# Recognition of a DUF3343 domain-containing protein by a nanobody

The target was a DUF3343 domain-containing protein from Tissierellia.

Target sequence: MREEKYYIVILESKNHAVQLIYILENLGYKRFRLISAPCQIRAGCDFGIEFKNLSDLKIIKNETNRLNTKIKGIYSIERKNKKKIIRKLNHLI

Starting nanobody, numbered sequentially along the chain: DVQLVESGGGLVQAGGSLRLSCAASGFTVGTVYTYWGRQAPGKGREWVSGIKANSGKTAYASSVKGRFTISRDNAKNTLYLQMNNLKPEDTALYYCARAVRISPSPEEEYEIHWGQGTQVTVSS

In silico complex, binder last:
Amino acid sequence: MREEKYYIVILESKNHAVQLIYILENLGYKRFRLISAPCQIRAGCDFGIEFKNLSDLKIIKNETNRLNTKIKGIYSIERKNKKKIIRKLNHLI
Amino acid sequence: DVQLVESGGGLVQAGGSLRLSCAASGFTVGTVYTYWGRQAPGKGREWVSGIKANSGKTAYASSVKGRFTISRDNAKNTLYLQMNNLKPEDTALYYCARAVRISPSPEEEYEIHWGQGTQVTVSS
């Protein structure tokens, strides 16, 4: 049985999330994914970046600042069995 | 025990309609956020539509807006998804889910429970 933990950073708009993914791929990073989230805790989704290692948040912050935009939210997602826990980590902004 | 049981899936031709049902037990549908999601073969899970506790405000993914309608019947403790003008890209396992806040502060933790799902296959 496999446990998974990952993180998401939510940006101000879809356009900013698409731009950020493009920039990260051009810098050679292949481990970031564009997503819509966190629709599972409220009606409606925003757009952002999914990543596995919290240490990568520094890279995302640096490139977000270069785009002159803001991080709207940071969340951790942990799945175990049929249970999913979502935590708000906005203190890390 | 919280339980969510989906039904109403099947094979349908493009342009057709289906109505999915989600029978809930162990909680009251109108008191928490509930939503439909879907997972196509080889793809990640996609949120489709949600309905807020109490107010009943709804929201939809852009890919289904105008074609799908979420609703609930509190007396039957059931969540619904009306799917119209179905397309082959709507082919997926559809599941209902609820989210409940389990930590009031300051960590804001949410627990998600979901059902087994019901298969929808849209042929061209």

All structures and changes in binding described here were computed, not measured.

## CDR2, the tyrosines and the target's C39–C45 loop

The first candidate, G50L in the binder's CDR2, was predicted to weaken binding greatly. The glycine had only grazed target A43, and with leucine the nanobody could not be placed reliably on the target. Glycine has no side chain, so a branched leucine may have needed more room than the site offered. The starting design was retained.

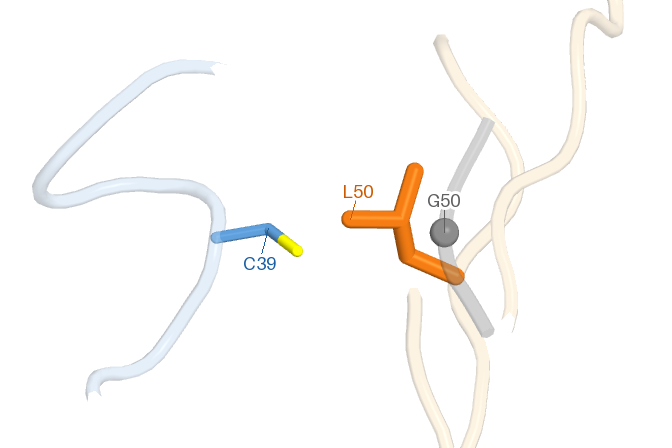
G50L is shown near target C39, with the old residue in gray, the new side chain in orange and the target in blue. Dashes in these pictures mark polar contacts in a single prediction; the description keeps to bonds found in a majority of the models.

With K52E, also in CDR2, predicted binding was greatly improved. Lysine had simply rested against target A43, whereas glutamate kept that contact and added a hydrogen bond to the A43 backbone. A carboxylate can accept a hydrogen bond from a backbone NH, which lysine cannot, and this probably contributed to the gain. The candidate became the best design so far.

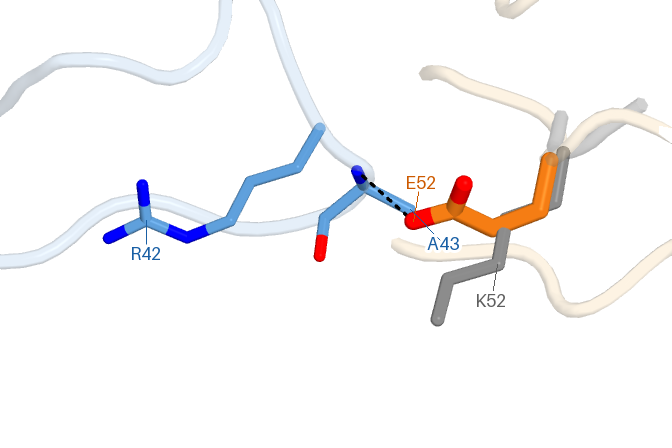
K52E is shown beside target R42 and A43.

Y33L in CDR1 and Y110L in CDR3 together gave a candidate far inferior by the score. Binder Y33 had lain across target Q40 through A43 and hydrogen-bonded to the backbone of C39 and R42. Binder Y110 had touched target I41 and paired its backbone with I86. No dependable complex emerged with the leucines, which lack both the broad ring and the hydroxyl. Either swap could have been responsible, and both were dropped.

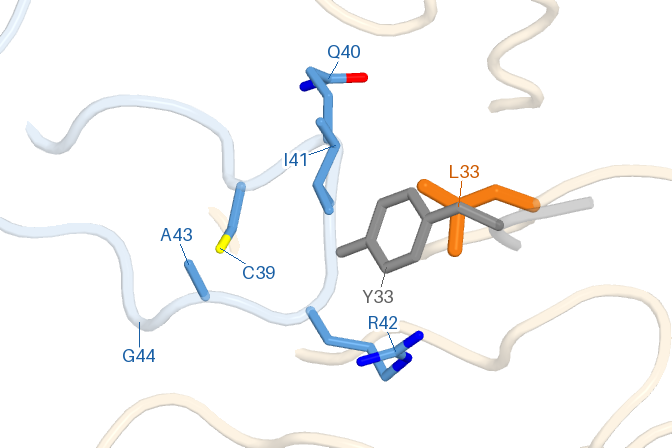
Y33L is shown against target residues C39 through G44.

G50D, in CDR2, sharply reduced predicted binding and was discarded. Where glycine had made a glancing contact with target A43, aspartate left the binding geometry uncertain. Burying a charge may have been costly, but the similar result with leucine suggested a shared cause, such as limited space or a backbone shape suited to glycine.

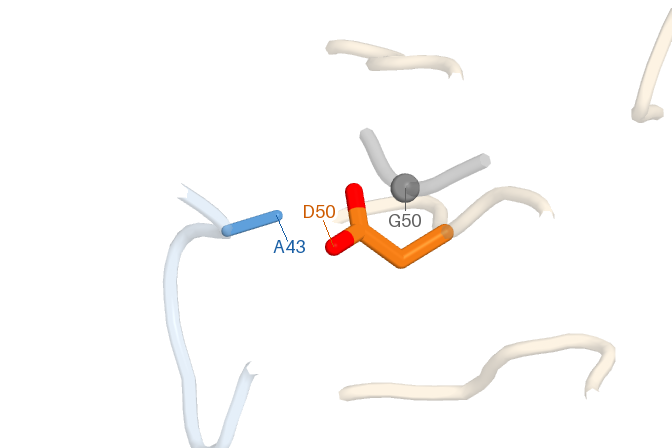
G50D is shown next to target A43.

## CDR3 and the target's C-terminal segment

The CDR3 pair E107V and E109D was predicted to weaken binding markedly. Binder E107 had contacted target H91, in a helix, and formed a hydrogen bond with it, while valine found no lasting partner. Binder D109 preserved the packing and salt bridge with target R87, but the nanobody shifted. The shorter acid might have required that movement to reach the arginine, although the two swaps were not tested separately. Neither was kept.

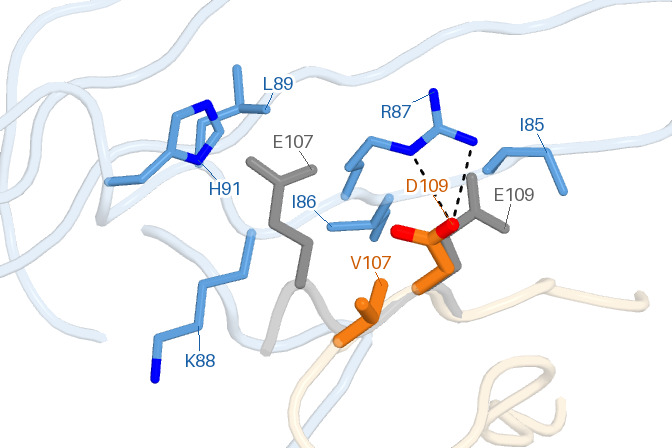
E107V and E109D are shown along target I85 through L89 and H91.

E107D with E109V, at the same positions, was superior by the score and became the best design so far. Binder D107 lost the hold that glutamate had on target H91, and binder V109 still lay against target R87 but could form no salt bridge. These losses did not explain the improvement. One possibility was that valine, which favors extended backbones, steadied the stretch of CDR3 that paired with the target's strand.

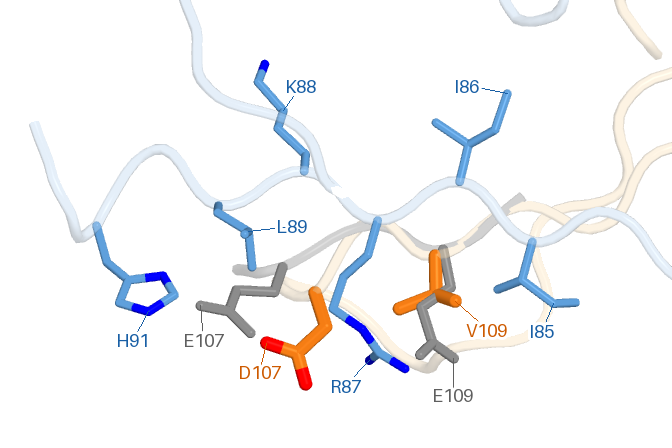
E107D and E109V are shown along target I85 through L89 and H91.

After P106Q in CDR3, predicted binding was greatly reduced, and the proline stayed. It had made no persistent contact with the target, yet the glutamine candidate had no well-defined placement. No lost contact accounted for this. Proline restricts the backbone, so its removal may have altered the loop's shape in this particular sequence.

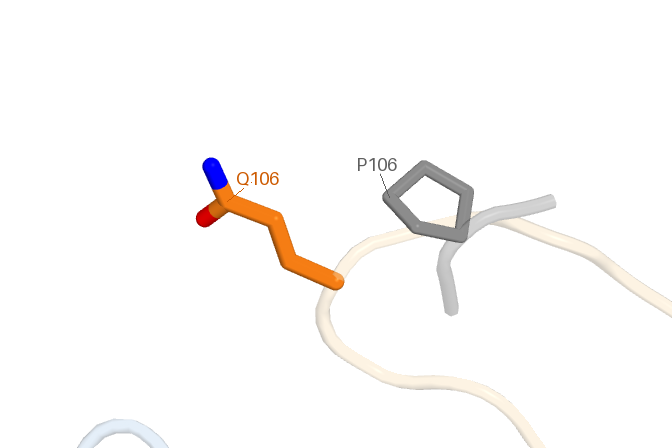
P106Q is shown with the variant overlaid on the earlier pose and no target residue close enough to draw.

## Around target Q40 and I41 and the neighboring strand

A candidate combining G30S in CDR1, N54G in CDR2, and A99F and R101L in CDR3 was far inferior by the score. Of the replaced residues, only A99 had steadily touched the target, at I41. The nanobody now bound differently in the model, with its F99 against target L34, I35 and F47. A phenyl ring may have been too large for the space beside I41, but the other swaps could also have reshaped the loops. All were set aside.

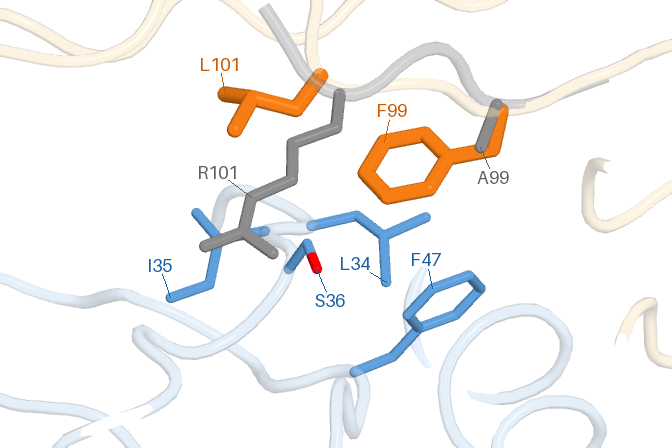
A99F and R101L are shown near target L34, I35, S36 and F47, with the old binder overlaid on the new pose.

Pairing G50A in CDR2 with Y110E in CDR3 was predicted to weaken binding severely, and neither was adopted. Binder G50 had skimmed target A43, while Y110 had covered target I41 and bonded to the I86 backbone. The candidate yielded no reliable arrangement. Glutamate would put a charge against the nonpolar I41, and even alanine's methyl might have crowded position 50, so either swap was a plausible cause.

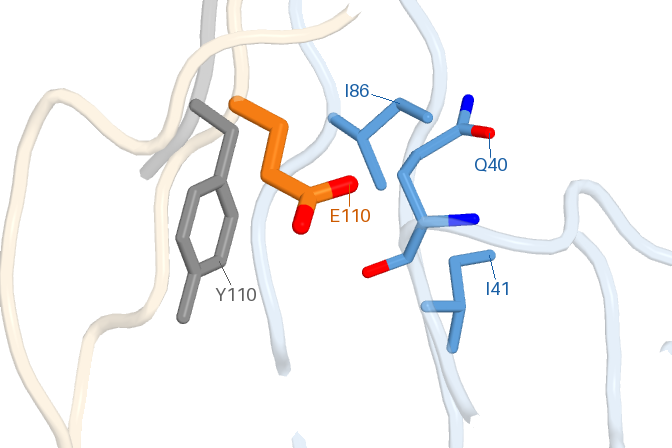
Y110E is shown with target Q40, I41 and I86.

I112V, alone in CDR3, left predicted binding much reduced. Isoleucine had packed against target Q40, K84 and I86, bridging the loop and the strand, and had shared a backbone hydrogen bond with K84. With valine, the nanobody shifted and this position lost steady contact altogether. In this background, the reach of one extra carbon apparently helped seat the binder. Isoleucine was retained.

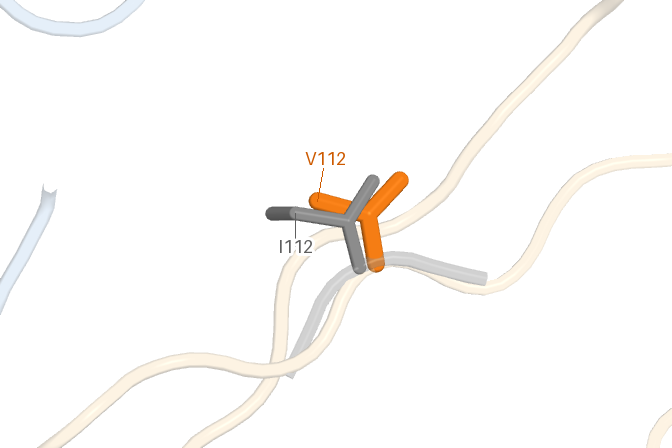
I112V is shown with the old binder overlaid on the new pose and no target residue within drawing range.

The CDR3 swaps A99G and V109E made a candidate inferior by the score, which was not carried forward. Glycine gave up alanine's contact with target I41 and only brushed Q40. Glutamate kept the packing against target R87 and restored the salt bridge. The lost methyl, the lost valine or both could have mattered, but regaining an ion pair was not enough to improve the design.

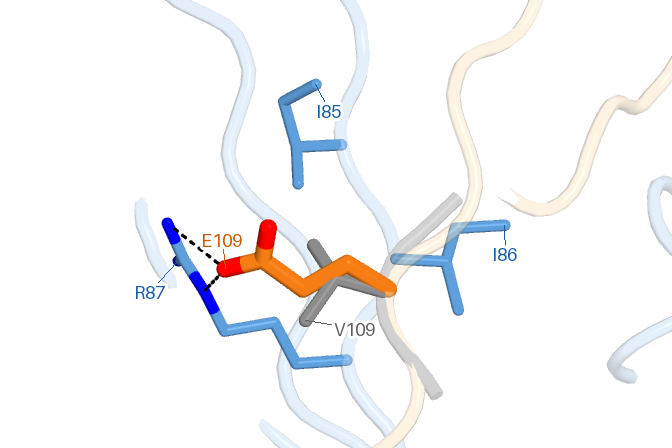
V109E is shown beside target I85, I86 and R87.

V109Y and I112Y, both in CDR3, were predicted to weaken binding substantially. Binder V109 had leaned on target R87, and I112 had fitted among target Q40, K84 and I86. With the tyrosines, no convincing complex formed. A bulky ring at position 112 may have been hard to accommodate between loop and strand, though its effect was not isolated. The best design so far was unchanged.

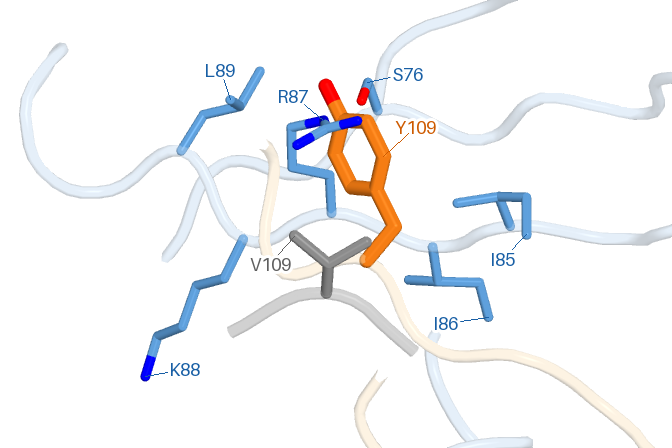
V109Y is shown near target S76 and I85 through L89, with the variant overlaid on the earlier pose.

With A59L in CDR2 and Y110F in CDR3, predicted binding was reduced. Both positions kept their partners: binder L59 met target A43, and F110 retained the contact with target I41 and the backbone bond to I86. Elsewhere, binder W47 gained contact with target A43 and binder H113 with target K83, while binder A99 lost target I41. This suggested a subtle, less favorable repacking that could not be assigned to either swap. Neither was kept.

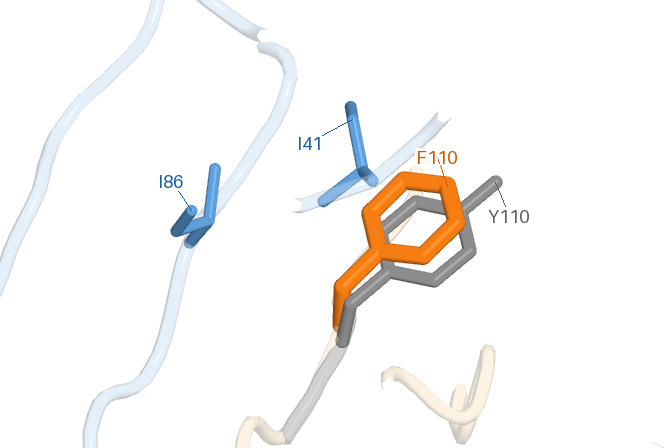
Y110F is shown with target I41 and I86.

The combination of A59F in CDR2 and I112N in CDR3 was far inferior by the score and was rejected. Alanine had sat against target A43, and isoleucine against target Q40, K84 and I86, but the new candidate could not be positioned with confidence. Phenylalanine may have crowded the target loop, while asparagine brought a polar amide to a site previously filled by hydrocarbon.

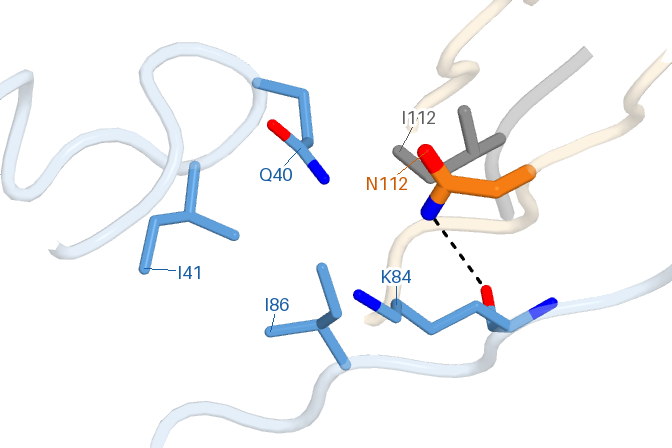
I112N is shown among target Q40, I41, K84 and I86.

## The length of CDR3 and the interface rim

A99T, S105G, P106Q and I112V, all in CDR3, were together predicted to strengthen binding, giving a new best design so far. Threonine kept alanine's contact with target I41 and added both packing against Q40 and a hydrogen bond to its backbone, a dual role suited to a side chain bearing a methyl and a hydroxyl. Binder Q106, unlike proline, reached target N90 and H91 and bonded to N90 through its own backbone. Binder V112 kept the packing and backbone bond with target K84 but lost Q40 and I86. Position 105 had no steady contact before or after.

P106Q and I112V had each greatly reduced predicted binding when made alone, so their effects evidently depended on context. Perhaps G105 let the loop bend toward the target helix while T99 took over the contact with target Q40. No single swap could be credited.

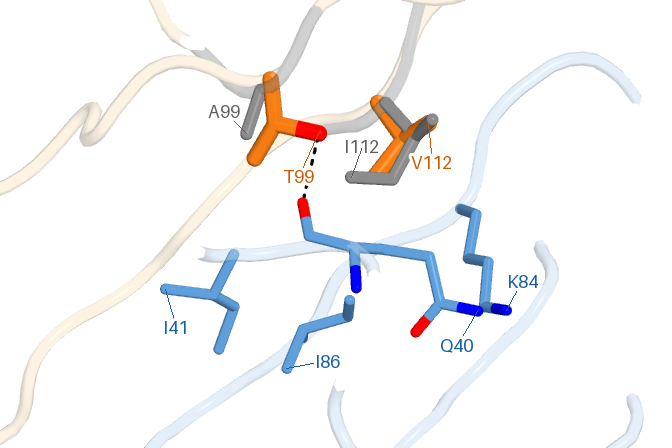
A99T and I112V are shown with target Q40, I41, K84 and I86.

G50A in CDR2, joined by I102L, D107L and V109I in CDR3, greatly reduced predicted binding. In the best design so far, binder D107 had come to touch target L89 and H91, with hydrogen bonds to the H91 side chain and the backbone of N90 and H91. Leucine's side chain could form no such bonds, and the nanobody took a different position, with L107 against target Y6 and P38. Binder residue 109 moved from target R87 to R33 and I35, residue 50 grazed target N15 instead of A43, and residue 102 lost its faint contact with target I85. The missing polar network and crowding at position 50 were both possible causes. None of the swaps was retained.

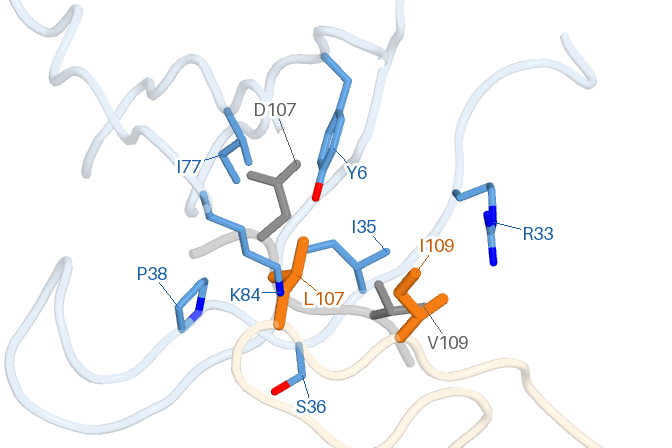
D107L and V109I are shown near target residues including Y6, R33, I35 and P38, with the old binder overlaid on the new pose.

G30S in CDR1 left predicted binding essentially unchanged. Neither glycine nor serine engaged the target steadily, consistent with a position outside the interface. Binder V112 picked up a contact with target I86 without clear benefit, and the swap was not adopted.

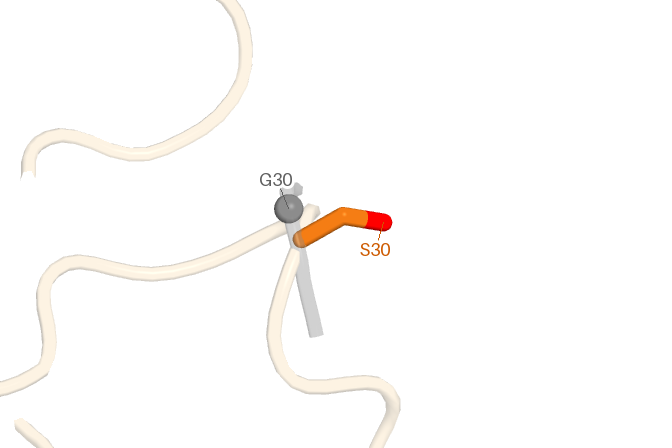
G30S is shown with no target residue near enough to draw.

## The interface as a whole

The best design overall carried K52E, A99T, S105G, P106Q, E107D, E109V and I112V. It was far superior to the starting nanobody by the score, and its interface was predicted with confidence.

Final sequence: DVQLVESGGGLVQAGGSLRLSCAASGFTVGTVYTYWGRQAPGKGREWVSGIEANSGKTAYASSVKGRFTISRDNAKNTLYLQMNNLKPEDTALYYCARTVRISPGQDEVYEVHWGQGTQVTVSS

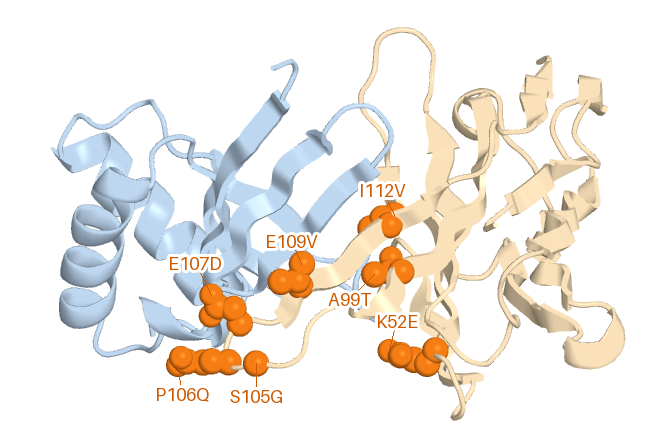
The final complex is shown with the target in pale blue, the binder in pale orange and the side chains that differ from the start as orange spheres.

The predictions favored a binder that held both the target's C39–C45 loop and its C-terminal strand and helix. At the loop, they favored side chains able to pack while hydrogen-bonding to the target backbone: aromatic Y33 and W47, acidic E52 and compact T99. K52E was the only gain traced to a single swap. Small residues at binder positions 50 and 59 accompanied these contacts.

Along the target strand, the favored arrangement paired the backbones of binder residues 108, 110 and 112 with target K88, I86 and K84. Binder Y110 covered target I41 and I86, E111 formed a salt bridge with target K83, and V109 met target R87 without needing a charge. Binder position 112 suited a branched aliphatic residue, with valine tolerated only alongside other CDR3 swaps. At the helix, the polar binder residues Q106 and D107 engaged target N90 and H91.

The predictions argued against replacing binder G50. Less directly, because the evidence came from combined swaps, they also disfavored bulky residues at 59, 99 and 112, asparagine at 112, nonpolar residues at 107, and loss of the tyrosines at 33 and 110. They favored judging CDR3 swaps in combination, since changes that were costly alone could belong to a better loop.